The target is a bacterial clan AA aspartic protease, and the binder is an antibody Fv. The site is mostly beta strand, bordered by loops and a helix.

Target sequence: MMEGVVNARLEPVITVSLLGSAGQTEEVDAVVDTGFNGFLTLPPMLVADLGLPVVGDGKAVLADGSEAVFDLYSVTVLWDGQPRAVETGAVGGDPLVGMALMEGHDLSIQVRDGGRVLIQAGE

Starting Fv: VH: QVQLVQSGAEVKKPGASVKVSCKASGYNFAERFMHWVRQAPGQGLEWMGRILAFLGITKYAPRLQDRVTMTRDTSTSTVYMELSSLRSEDTAVYYCARLRLRTITGGDVWGQGTTVTVSS VL: DVVMTQSPLSLPVTLGQPASISCKSSQSVVDDDGYNFLNWFQQRPGQSPRRLIYKASERVSGVPDRFSGSGSGTDFTLKISRVEAEDVGVYYCMQHMHSPITFGQGTRLEIK

Co-folded model of the target and the binder:
């Protein structure tokens, strides 16, 4: 079971620990984003600090209809007591936790400032 | 509620070692960083290092890296900080803390502090 | 190490009056995304520290709105719009962009 909190901007936030390819470690807050189908996004400085290897690329369609290509990296997340190797984009802004990372878990959010976020393995 | 409860005050002689414990309670977390920060009498705060408790991976302040060791016992949710070759300037209150570093909530939790006195 | 320099180190203030504390870092503590790795902590007499401000300007939930932070890069300010008796204590800035994490020397706020 993982716990988090809703902040004053009404964002559901959880904390995750991240491991790099050579034993680097970082701890970050991430916004839980049910509109994001991937695993994780991290700011580019954090991707660099963790020494993450490129393992592919991704594409996004921007508001003007054009495509942006971005690199995908491999990162290990401590998720519900287990290390998991997942893909992450290097995207500025706050880190995001997406639906792919939460697969198999139930998400409960008390949507108010200081409300509880719970992520629990499903039956 | 999350709480950090530290071991009691210690009096040590120069050259000895001290081991301070910090027991986390009120939660069953995936592994999180635990930080240690000390404060000499009438002085400011000095970061000593951190440990990722589940994996035992540490990072220490360079000034202390030769003398500090952080460990954990996951079965008791307890982190330990050991400081060796004690000197009088190591007299301080030692805090464990769950500091969120790259944060968008800003919340942290601090232990009550453990006074370590080093005197001959 | 990144040196965090606070001024003033002693700040006597009259109840209800504003207070302002400066913190300067010897290196930039802002990244390319504009994230300021700068925090303000309060330590009341006899208590453990607590965080008031993160990301230079964001209040931790439950911190009164009379506290505000500003600045970016190397120059930062904590302001208290109207000092109350409970605000007595020592205030520390802290950076965590560069290892090791470093704190300012502290600013002792007292009611005169």
């Amino acid at each position: 079971m993982m716990e988090g909190v809703v902040n004053a901007r009404l964002e559901p936030v959880i904390t995750v620990s991240l491991l790099g390819s050579a034993g680097q470690t970082e701890e970050v807050d991430a916004v839980v984003d049910t509109g994001f189908n991937g695993f994780l996004t991290l700011p580019p400085m954090l991707v660099a600090d963790l020494g993450l290897p490129v393992v592919g690329d991704g594409k996004a369609v921007l508001a003007d209809g054009s495509e942006a290509v971005f690199d995908l990296y491999s990162v290990t997340v401590l998720w519900d007591g287990q290390p998991r190797a997942v893909e992450t984009g290097a995207v500025g802004g706050d880190p995001l936790v997406g639906m792919a990372l939460m697969e198999g878990h139930d998400l409960s959010i008390q949507v108010r400032d200081g409300g509880r976020v719970l992520i629990q393995a499903g039956e | 509620q999350v709480q950090l409860v530290q071991s009691g005050a210690e009096v040590k002689k120069p050259g000895a070692s001290v081991k301070v414990s910090c027991k986390a309670s009120g939660y069953n977390f995936a592994e999180r960083f635990m930080h240690w920060v000390r404060q000499a009498p009438g002085q400011g705060l000095e970061w000593m290092g951190r440990i990722l408790a589940f994996l035992g991976i540490t990072k220490y302040a360079p000034r202390l890296q030769d003398r500090v060791t952080m460990t954990r016992d996951t079965s008791t949710s307890t982190v330990y900080m050991e400081l060796s070759s004690l000197r009088s300037e190591d007299t301080a209150v030692y805090y464990c803390a769950r500091l969120r570093l790259r944060t968008i909530t800003g919340g942290d939790v601090w232990g009550q502090g453990t006074t370590v006195t080093v005197s001959s | 190490d990144v040196v965090m320099t606070q001024s003033p180190l002693s700040l006597p203030v009259t109840l209800g009056q504003p207070a302002s504390i400066s913190c300067k870092s010897s290196q930039s503590v802002v990244d390319d995304d504009g994230y300021n790795f700068l925090n303000w902590f309060q330590q009341r007499p006899g208590q453990s520290p607590r965080r008031l401000i993160y990301k230079a300007s964001e209040r931790v939930s439950g911190v009164p709105d009379r506290f505000s932070g500003s600045g970016s890069g190397t120059d930062f300010t904590l302001k208290i719009s109207r000092v109350e008796a409970e605000d007595v204590g020592v205030y520390y800035c802290m950076q965590h962009m560069h290892s090791p994490i470093t704190f300012g020397q502290g600013t002792r706020l007292e009611i005169k």

All the structures here, and every gain, loss or tie in binding, are computed estimates rather than measurements. Binder residues carry VH or VL and are numbered sequentially along each chain; residues without that label are the target's.

In the starting model, VH lies along the strand from Thr25 to Asp29. CDR-H2 covers hydrophobic Leu19 and Leu78, CDR-H3 gathers around Asp29 and Val13, and VL reaches Met45 on the helix. Each variant is compared with the template, meaning the best design so far.

## Variant 1: VH L55F

VH Leu55, in CDR-H2, rests against Leu19. Variant L55F is annotated as affinity-enhancing in the prediction and becomes the template. The phenylalanine keeps Leu19 and also reaches Leu78, so the larger ring probably covers this hydrophobic patch more fully.

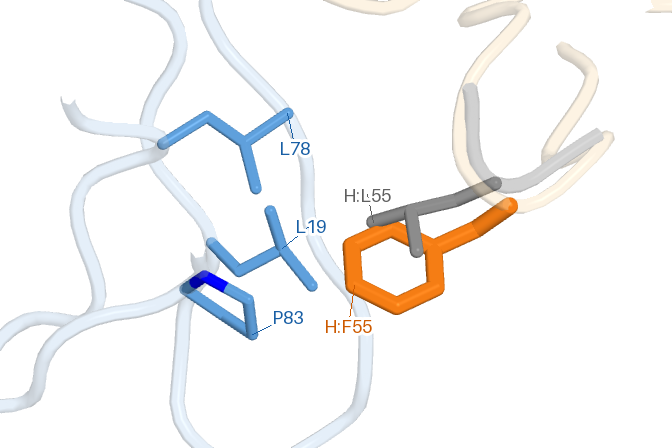
VH L55F beside Leu19, Leu78 and Pro83, with the old side chain gray, the new one orange and target residues blue. The close-ups each come from a single predicted structure, whose polar contacts are dashed; the discussion ignores those that don't recur across predictions.

## Variant 2: VL D31Q/D33Y

In CDR-L1, VL Asp31 grazes Met45 and VL Asp33 lies against Gly92. My guess from the model is that D31Q/D33Y leaves binding about unchanged, so the template stays. The glutamine settles against Met45 and the tyrosine adds Pro44, but VL Met97 loses Met45, which may cancel the gains.

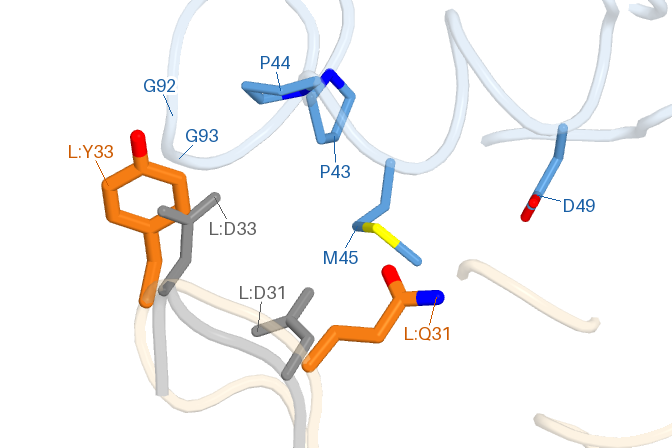
VL D31Q/D33Y near Pro44, Met45 and Gly92.

## Variant 3: VH I104S

VH Ile104, in CDR-H3, nestles against Val13, Asp29 and Asp94, with backbone hydrogen bonds to Asn7 and Asp29. The binder bearing I104S is predicted to stick far worse than the template. Serine only brushes Asn7, neighboring backbone bonds to Asp29 disappear, and VL Lys55 loses its salt bridge to Asp94. Hydrophobic bulk here seems to seat the whole loop.

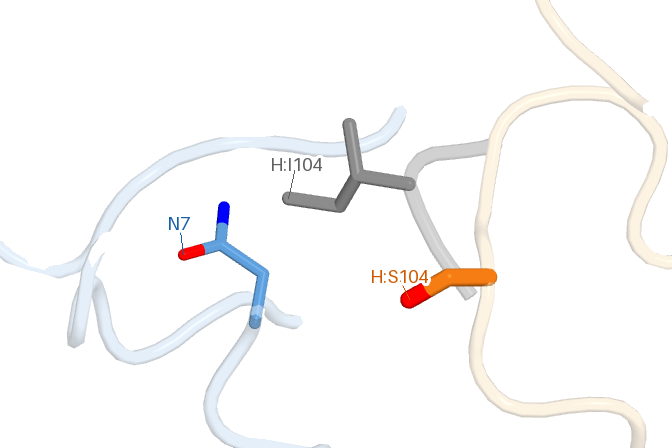
VH I104S near Asn7, with the old binder laid onto the new pose.

## Variant 4: VH R32S/VL S61R

VH Arg32, in CDR-H1, touches Thr15 and bonds to its backbone, while VL Ser61, in CDR-L2, hardly reaches Asp113. This pair is computed to be affinity-enhancing, and both edits carry forward.

VH Ser32 makes little contact, but VL Arg61 gains a salt bridge to Asp113 and a hydrogen bond to the Val6 backbone. VH Arg100 also settles against Thr15. The new charge pair is a plausible reason, though neither edit is tested alone.

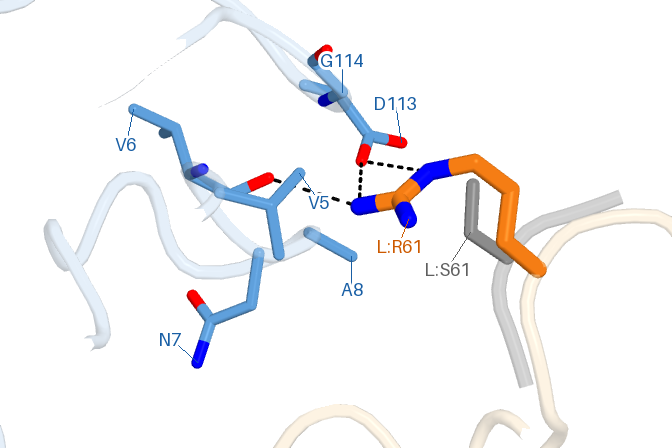
VL S61R near Val6, Asp113 and Gly114.

## Variant 5: VH R100T

VH Arg100, in CDR-H3, touches Thr15 and forms a salt bridge with Asp29. I expect R100T to leave binding about where it is, and it is not kept. Threonine contacts Thr15, Glu27 and Val28 and hydrogen-bonds to Glu27. A close fit against the strand apparently makes up for the salt bridge.

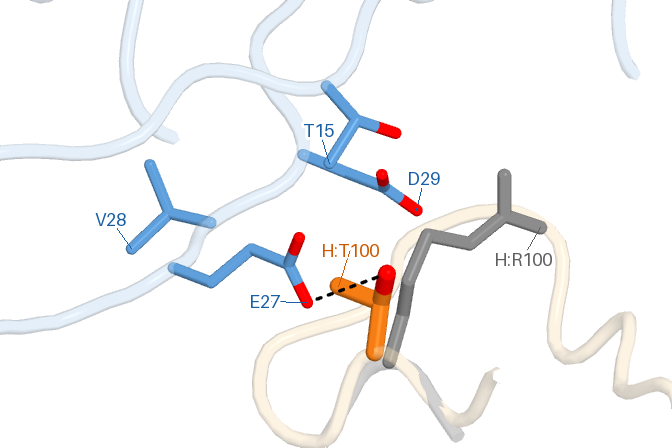
VH R100T with Thr15, Glu27, Val28 and Asp29.

## Variant 6: VH F54L/T103L

VH Phe54, in CDR-H2, covers Leu78 and Pro83, and VH Thr103, in CDR-H3, hydrogen-bonds to Asp29. With F54L/T103L, the modelled binder holds on far worse than the template.

VH Leu54 misses Pro83. VH Leu103 touches Val13 and Asp29 but can hydrogen-bond only through its backbone, and the salt bridges from VH Arg98 to Glu27 and VH Arg100 to Asp29 vanish. Losing the ring, the hydroxyl or both could be responsible.

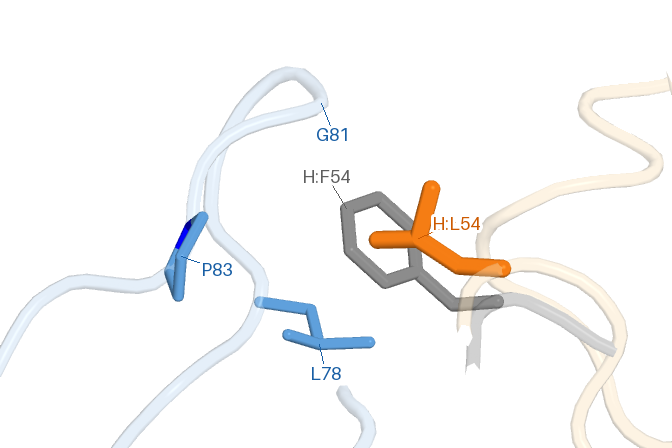
VH F54L beside Leu78, Gly81 and Pro83.

## Variant 7: VH I104Y

Tyrosine replaces VH Ile104 in its spot against Val13, Asp29 and Asp94. The prediction marks I104Y as strongly affinity-lowering. The new residue touches Asn7 and gives up that packing, while bonds from other VH residues to Glu27 and Asp29 break. The ring is probably too large or rigid for the space.

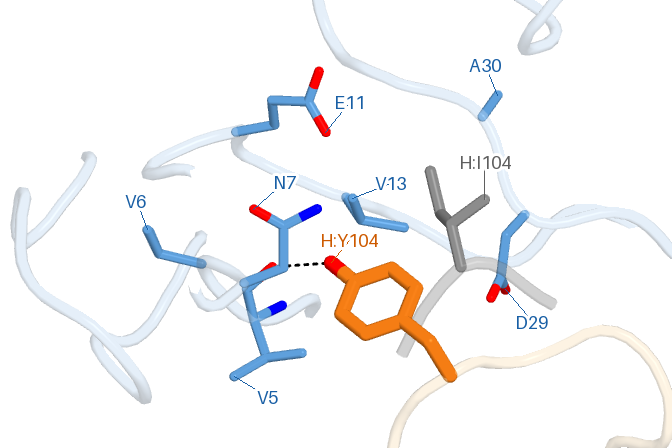
VH I104Y among Asn7, Val13 and Asp29.

## Variant 8: VH E31N/I104L

VH Glu31, in CDR-H1, touches Leu78 and hydrogen-bonds to Ser17 and the Gly81 backbone; VH Ile104 sits against Val13, Asp29 and Asp94. My reading of the prediction is that E31N/I104L leaves binding much the same, so neither edit is kept. Asparagine drops the Gly81 bond, while leucine preserves the isoleucine's contacts and adds Ala30. Both may be harmless, or a loss may offset a gain.

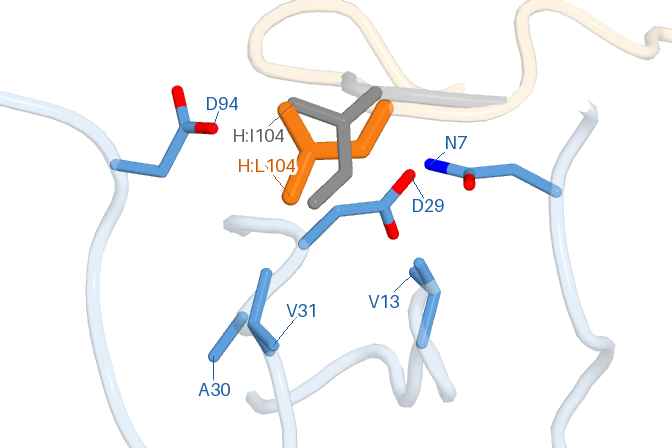
VH I104L with Val13, Asp29, Ala30 and Asp94.

## Variant 9: VH F33T/R100A

VH Phe33, in CDR-H1, spans Thr25, Glu26 and Glu27, and VH Arg100 contacts Thr15 and Asp29. The binder bearing F33T/R100A is expected to stick less well than the template. Threonine retains only Glu27, and alanine scarcely reaches the target. Both edits uncover part of the strand, so either could contribute.

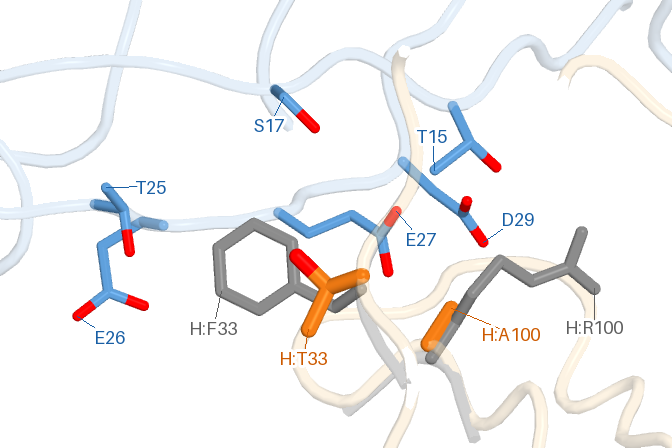
VH F33T/R100A along Thr25, Glu26, Glu27 and Asp29.

## Variant 10: VH E31Y/VL D31E

VH Glu31 contacts Ser17, Leu78 and Gly81, whereas VL Asp31 only skims Met45. This variant is annotated as affinity-lowering by the computation. Tyrosine keeps both hydrogen bonds but leans on Gly81 instead of Leu78, and VH Arg100 loses Thr15. VL Glu31 remains marginal. Poorer packing may be the cause, but the contacts give no clear explanation.

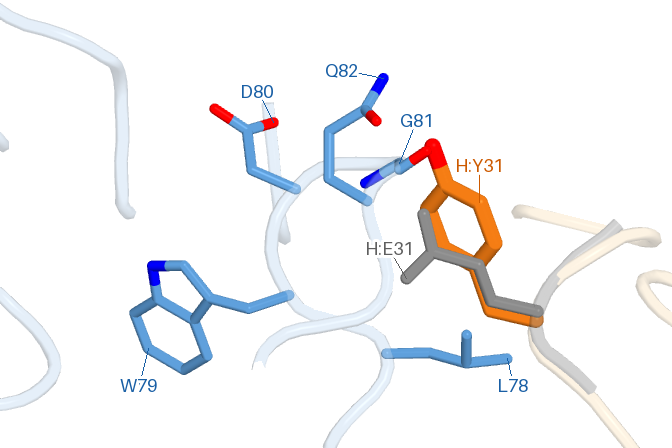
VH E31Y beside Leu78, Asp80 and Gly81.

## Variant 11: VH E31N/F33K

These edits replace VH Glu31, with its bond to Gly81, and VH Phe33, which lies across Thr25 to Glu27. Going by the model, my guess is that E31N/F33K weakens binding greatly.

Lysine still spans those three residues and even hydrogen-bonds to Thr25. However, the Gly81 bond goes, VH Leu52 loses Leu78, and VL Phe37 loses Met45. Since E31N is tolerated alongside I104L, I suspect a flexible, charged chain is a poor substitute for the ring, though this pair cannot prove it.

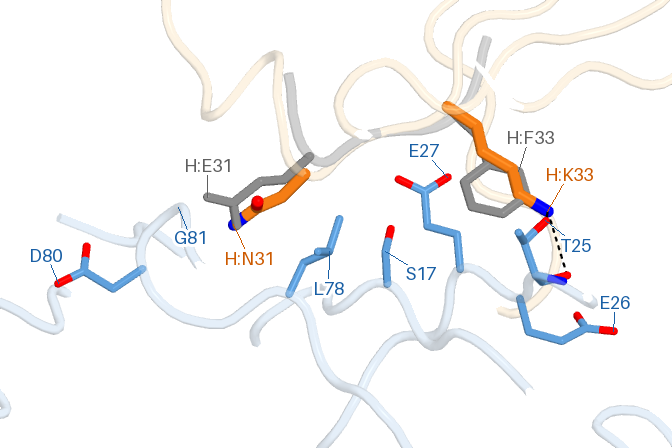
VH E31N/F33K near Thr25, Glu27, Leu78 and Gly81.

## Variant 12: VH F33I/VL R61S

VH Phe33 covers Thr25 to Glu27, and VL Arg61 bonds to Val6 and Asp113. The binder with both edits is predicted to hold the target less tightly than the template. Isoleucine misses Thr25, and serine finds no lasting partner. That fits a useful role for both old residues without separating their shares.

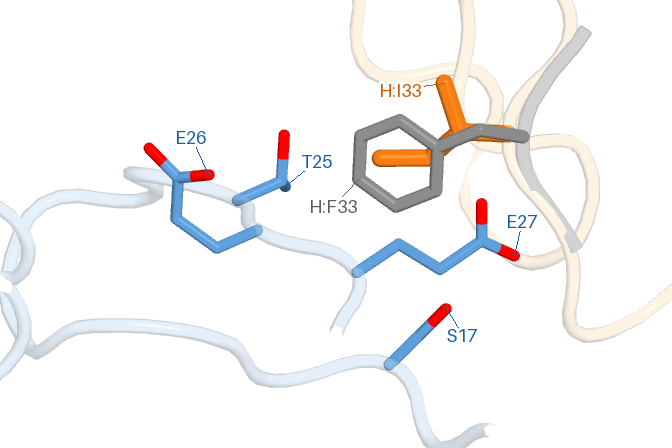
VH F33I against Thr25, Glu26 and Glu27.

## Variant 13: VH F55K/I104M

VH Phe55 covers Leu19 and Leu78, while VH Ile104 meets Val13, Asp29 and Asp94. Variant F55K/I104M is computed to be roughly affinity-preserving, and the template stands. Lysine makes no persistent contact, but VH Phe54 picks up Leu19. Methionine loses the Asn7 bond yet extends the packing to Ala30 and Val31. These additions may compensate for the missing ring.

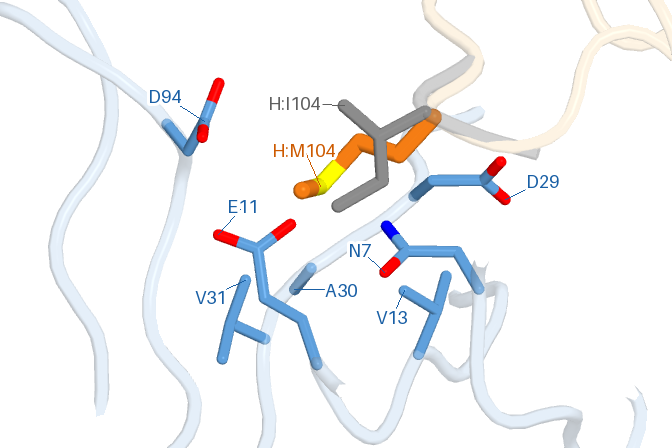
VH I104M with Val13, Asp29, Ala30 and Val31.

## Variant 14: VH F33A

This edit alone removes the VH Phe33 ring from Thr25, Glu26 and Glu27. I expect F33A to weaken binding sharply. Alanine keeps only Glu27, including the backbone bond, and VH Glu31 loses Ser17, Leu78 and Gly81. A new salt bridge from VH Lys59 to Glu26 does not rescue it. The ring likely both covers the strand and positions CDR-H1.

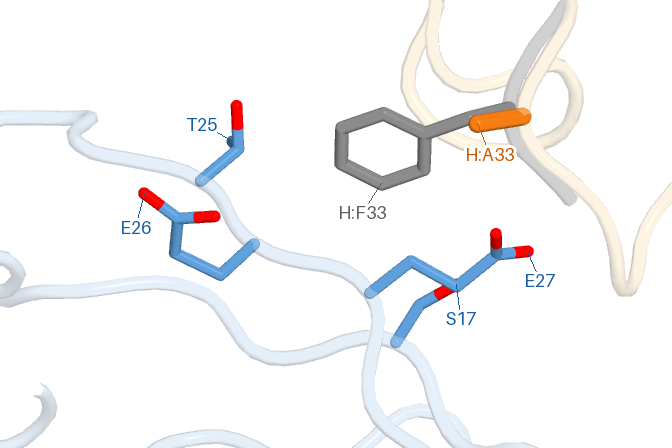
VH F33A near Ser17, Thr25, Glu26 and Glu27.

## Variant 15: VH T103H/VL D31I

VH Thr103 hydrogen-bonds to Asp29, and VL Asp31 sits at the edge of Met45. The binder bearing this pair sticks far worse than the template in the prediction.

Isoleucine gains contact with Met45, and histidine bonds to the Asp29 backbone. The salt bridges to Asp29 and Asp94 are lost, as is the bond from VH Ile104 to Asn7. As in variant 6, a bulkier VH residue 103 may disturb CDR-H3, but a second edit again clouds the inference.

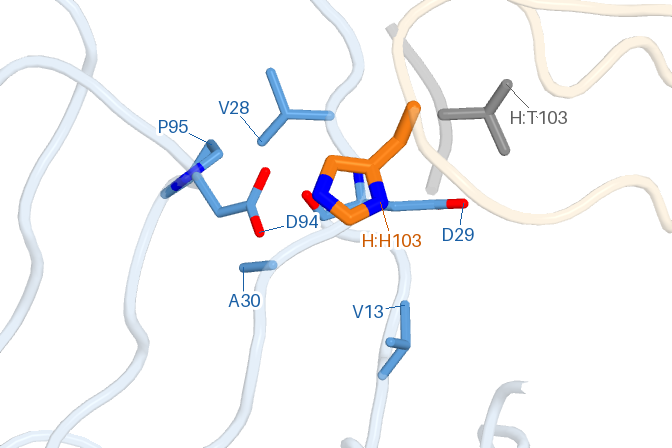
VH T103H near Val13, Asp29 and Asp94.

## Variant 16: VH R100V/I104L

VH Arg100 touches Thr15 and pairs with Asp29; VH Ile104 rests against Val13, Asp29 and Asp94. Variant R100V/I104L is predicted to be affinity-enhancing and becomes the template.

Valine trades the salt bridge for a fit against Thr15, Glu27 and Val28, and leucine again adds Ala30. Closer nonpolar packing around Asp29 is the likely reason. R100T and E31N/I104L are each about neutral, so the gain could come from valine, leucine or their combination.

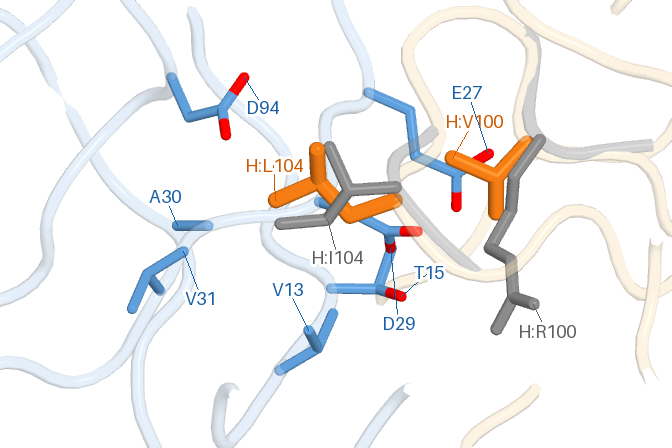
VH R100V/I104L with Val13, Thr15, Glu27, Asp29 and Ala30.

## Variant 17: VH L104E

VH Leu104 now contacts Val13, Asp29, Ala30 and Asp94. My guess from the computation is that L104E weakens binding severely. Glutamate forms a salt bridge with Arg9 but lands near Glu11 and Asp94, losing Ala30 and the Asn7 bond. Repulsion and the cost of burying a charge probably outweigh the new pair.

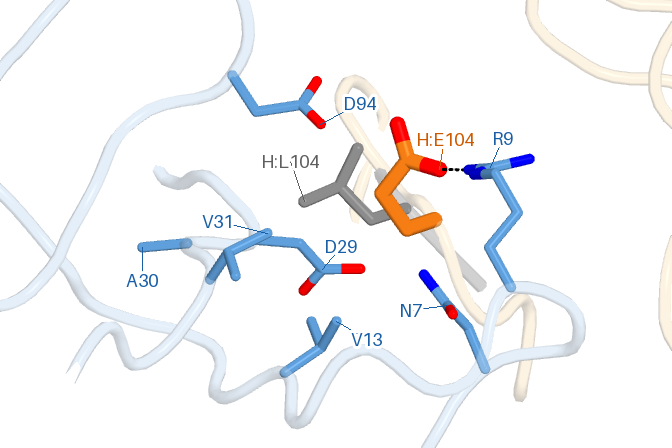
VH L104E among Arg9, Val13, Asp29 and Asp94.

## What the target wants

The best design is variant 16, carrying VH R32S/L55F/R100V/I104L and VL S61R. It is predicted to bind far better than the start, and its interface is modelled with confidence.

Final Fv: VH: QVQLVQSGAEVKKPGASVKVSCKASGYNFAESFMHWVRQAPGQGLEWMGRILAFFGITKYAPRLQDRVTMTRDTSTSTVYMELSSLRSEDTAVYYCARLVLRTLTGGDVWGQGTTVTVSS VL: DVVMTQSPLSLPVTLGQPASISCKSSQSVVDDDGYNFLNWFQQRPGQSPRRLIYKASERVRGVPDRFSGSGSGTDFTLKISRVEAEDVGVYYCMQHMHSPITFGQGTRLEIK

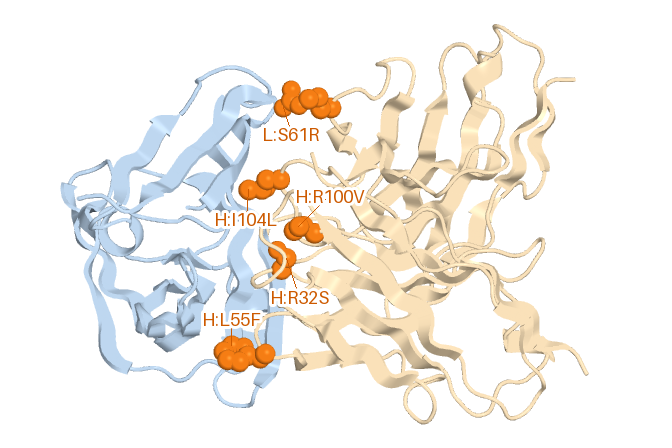
The final complex, with the target pale blue, the binder pale orange and side chains that differ from the start as orange spheres.

The predictions favor two anchors along the Thr25 to Asp29 strand. One is phenylalanine at VH 33, since every variant replacing it fares worse. The other is a medium-sized, nonaromatic hydrophobic residue at VH 104, against Val13. Leucine and isoleucine suit it, and methionine appears tolerable, whereas serine, tyrosine and glutamate each bring a large predicted loss.

Around these anchors, the models favor aromatic cover of Leu19, Leu78 and Pro83 from VH 54 and 55, although the ring at VH 55 can be spared in one combination. Paired edits point more tentatively to compact valine at VH 100, threonine at VH 103 to hydrogen-bond with Asp29, and arginine at VL 61 facing Asp113. No variant editing VL 31 or 33 shows a predicted benefit.

The main thing to avoid is giving up an anchor's hydrophobic fit for a polar contact. In these predictions, new hydrogen bonds and salt bridges do not repay that loss.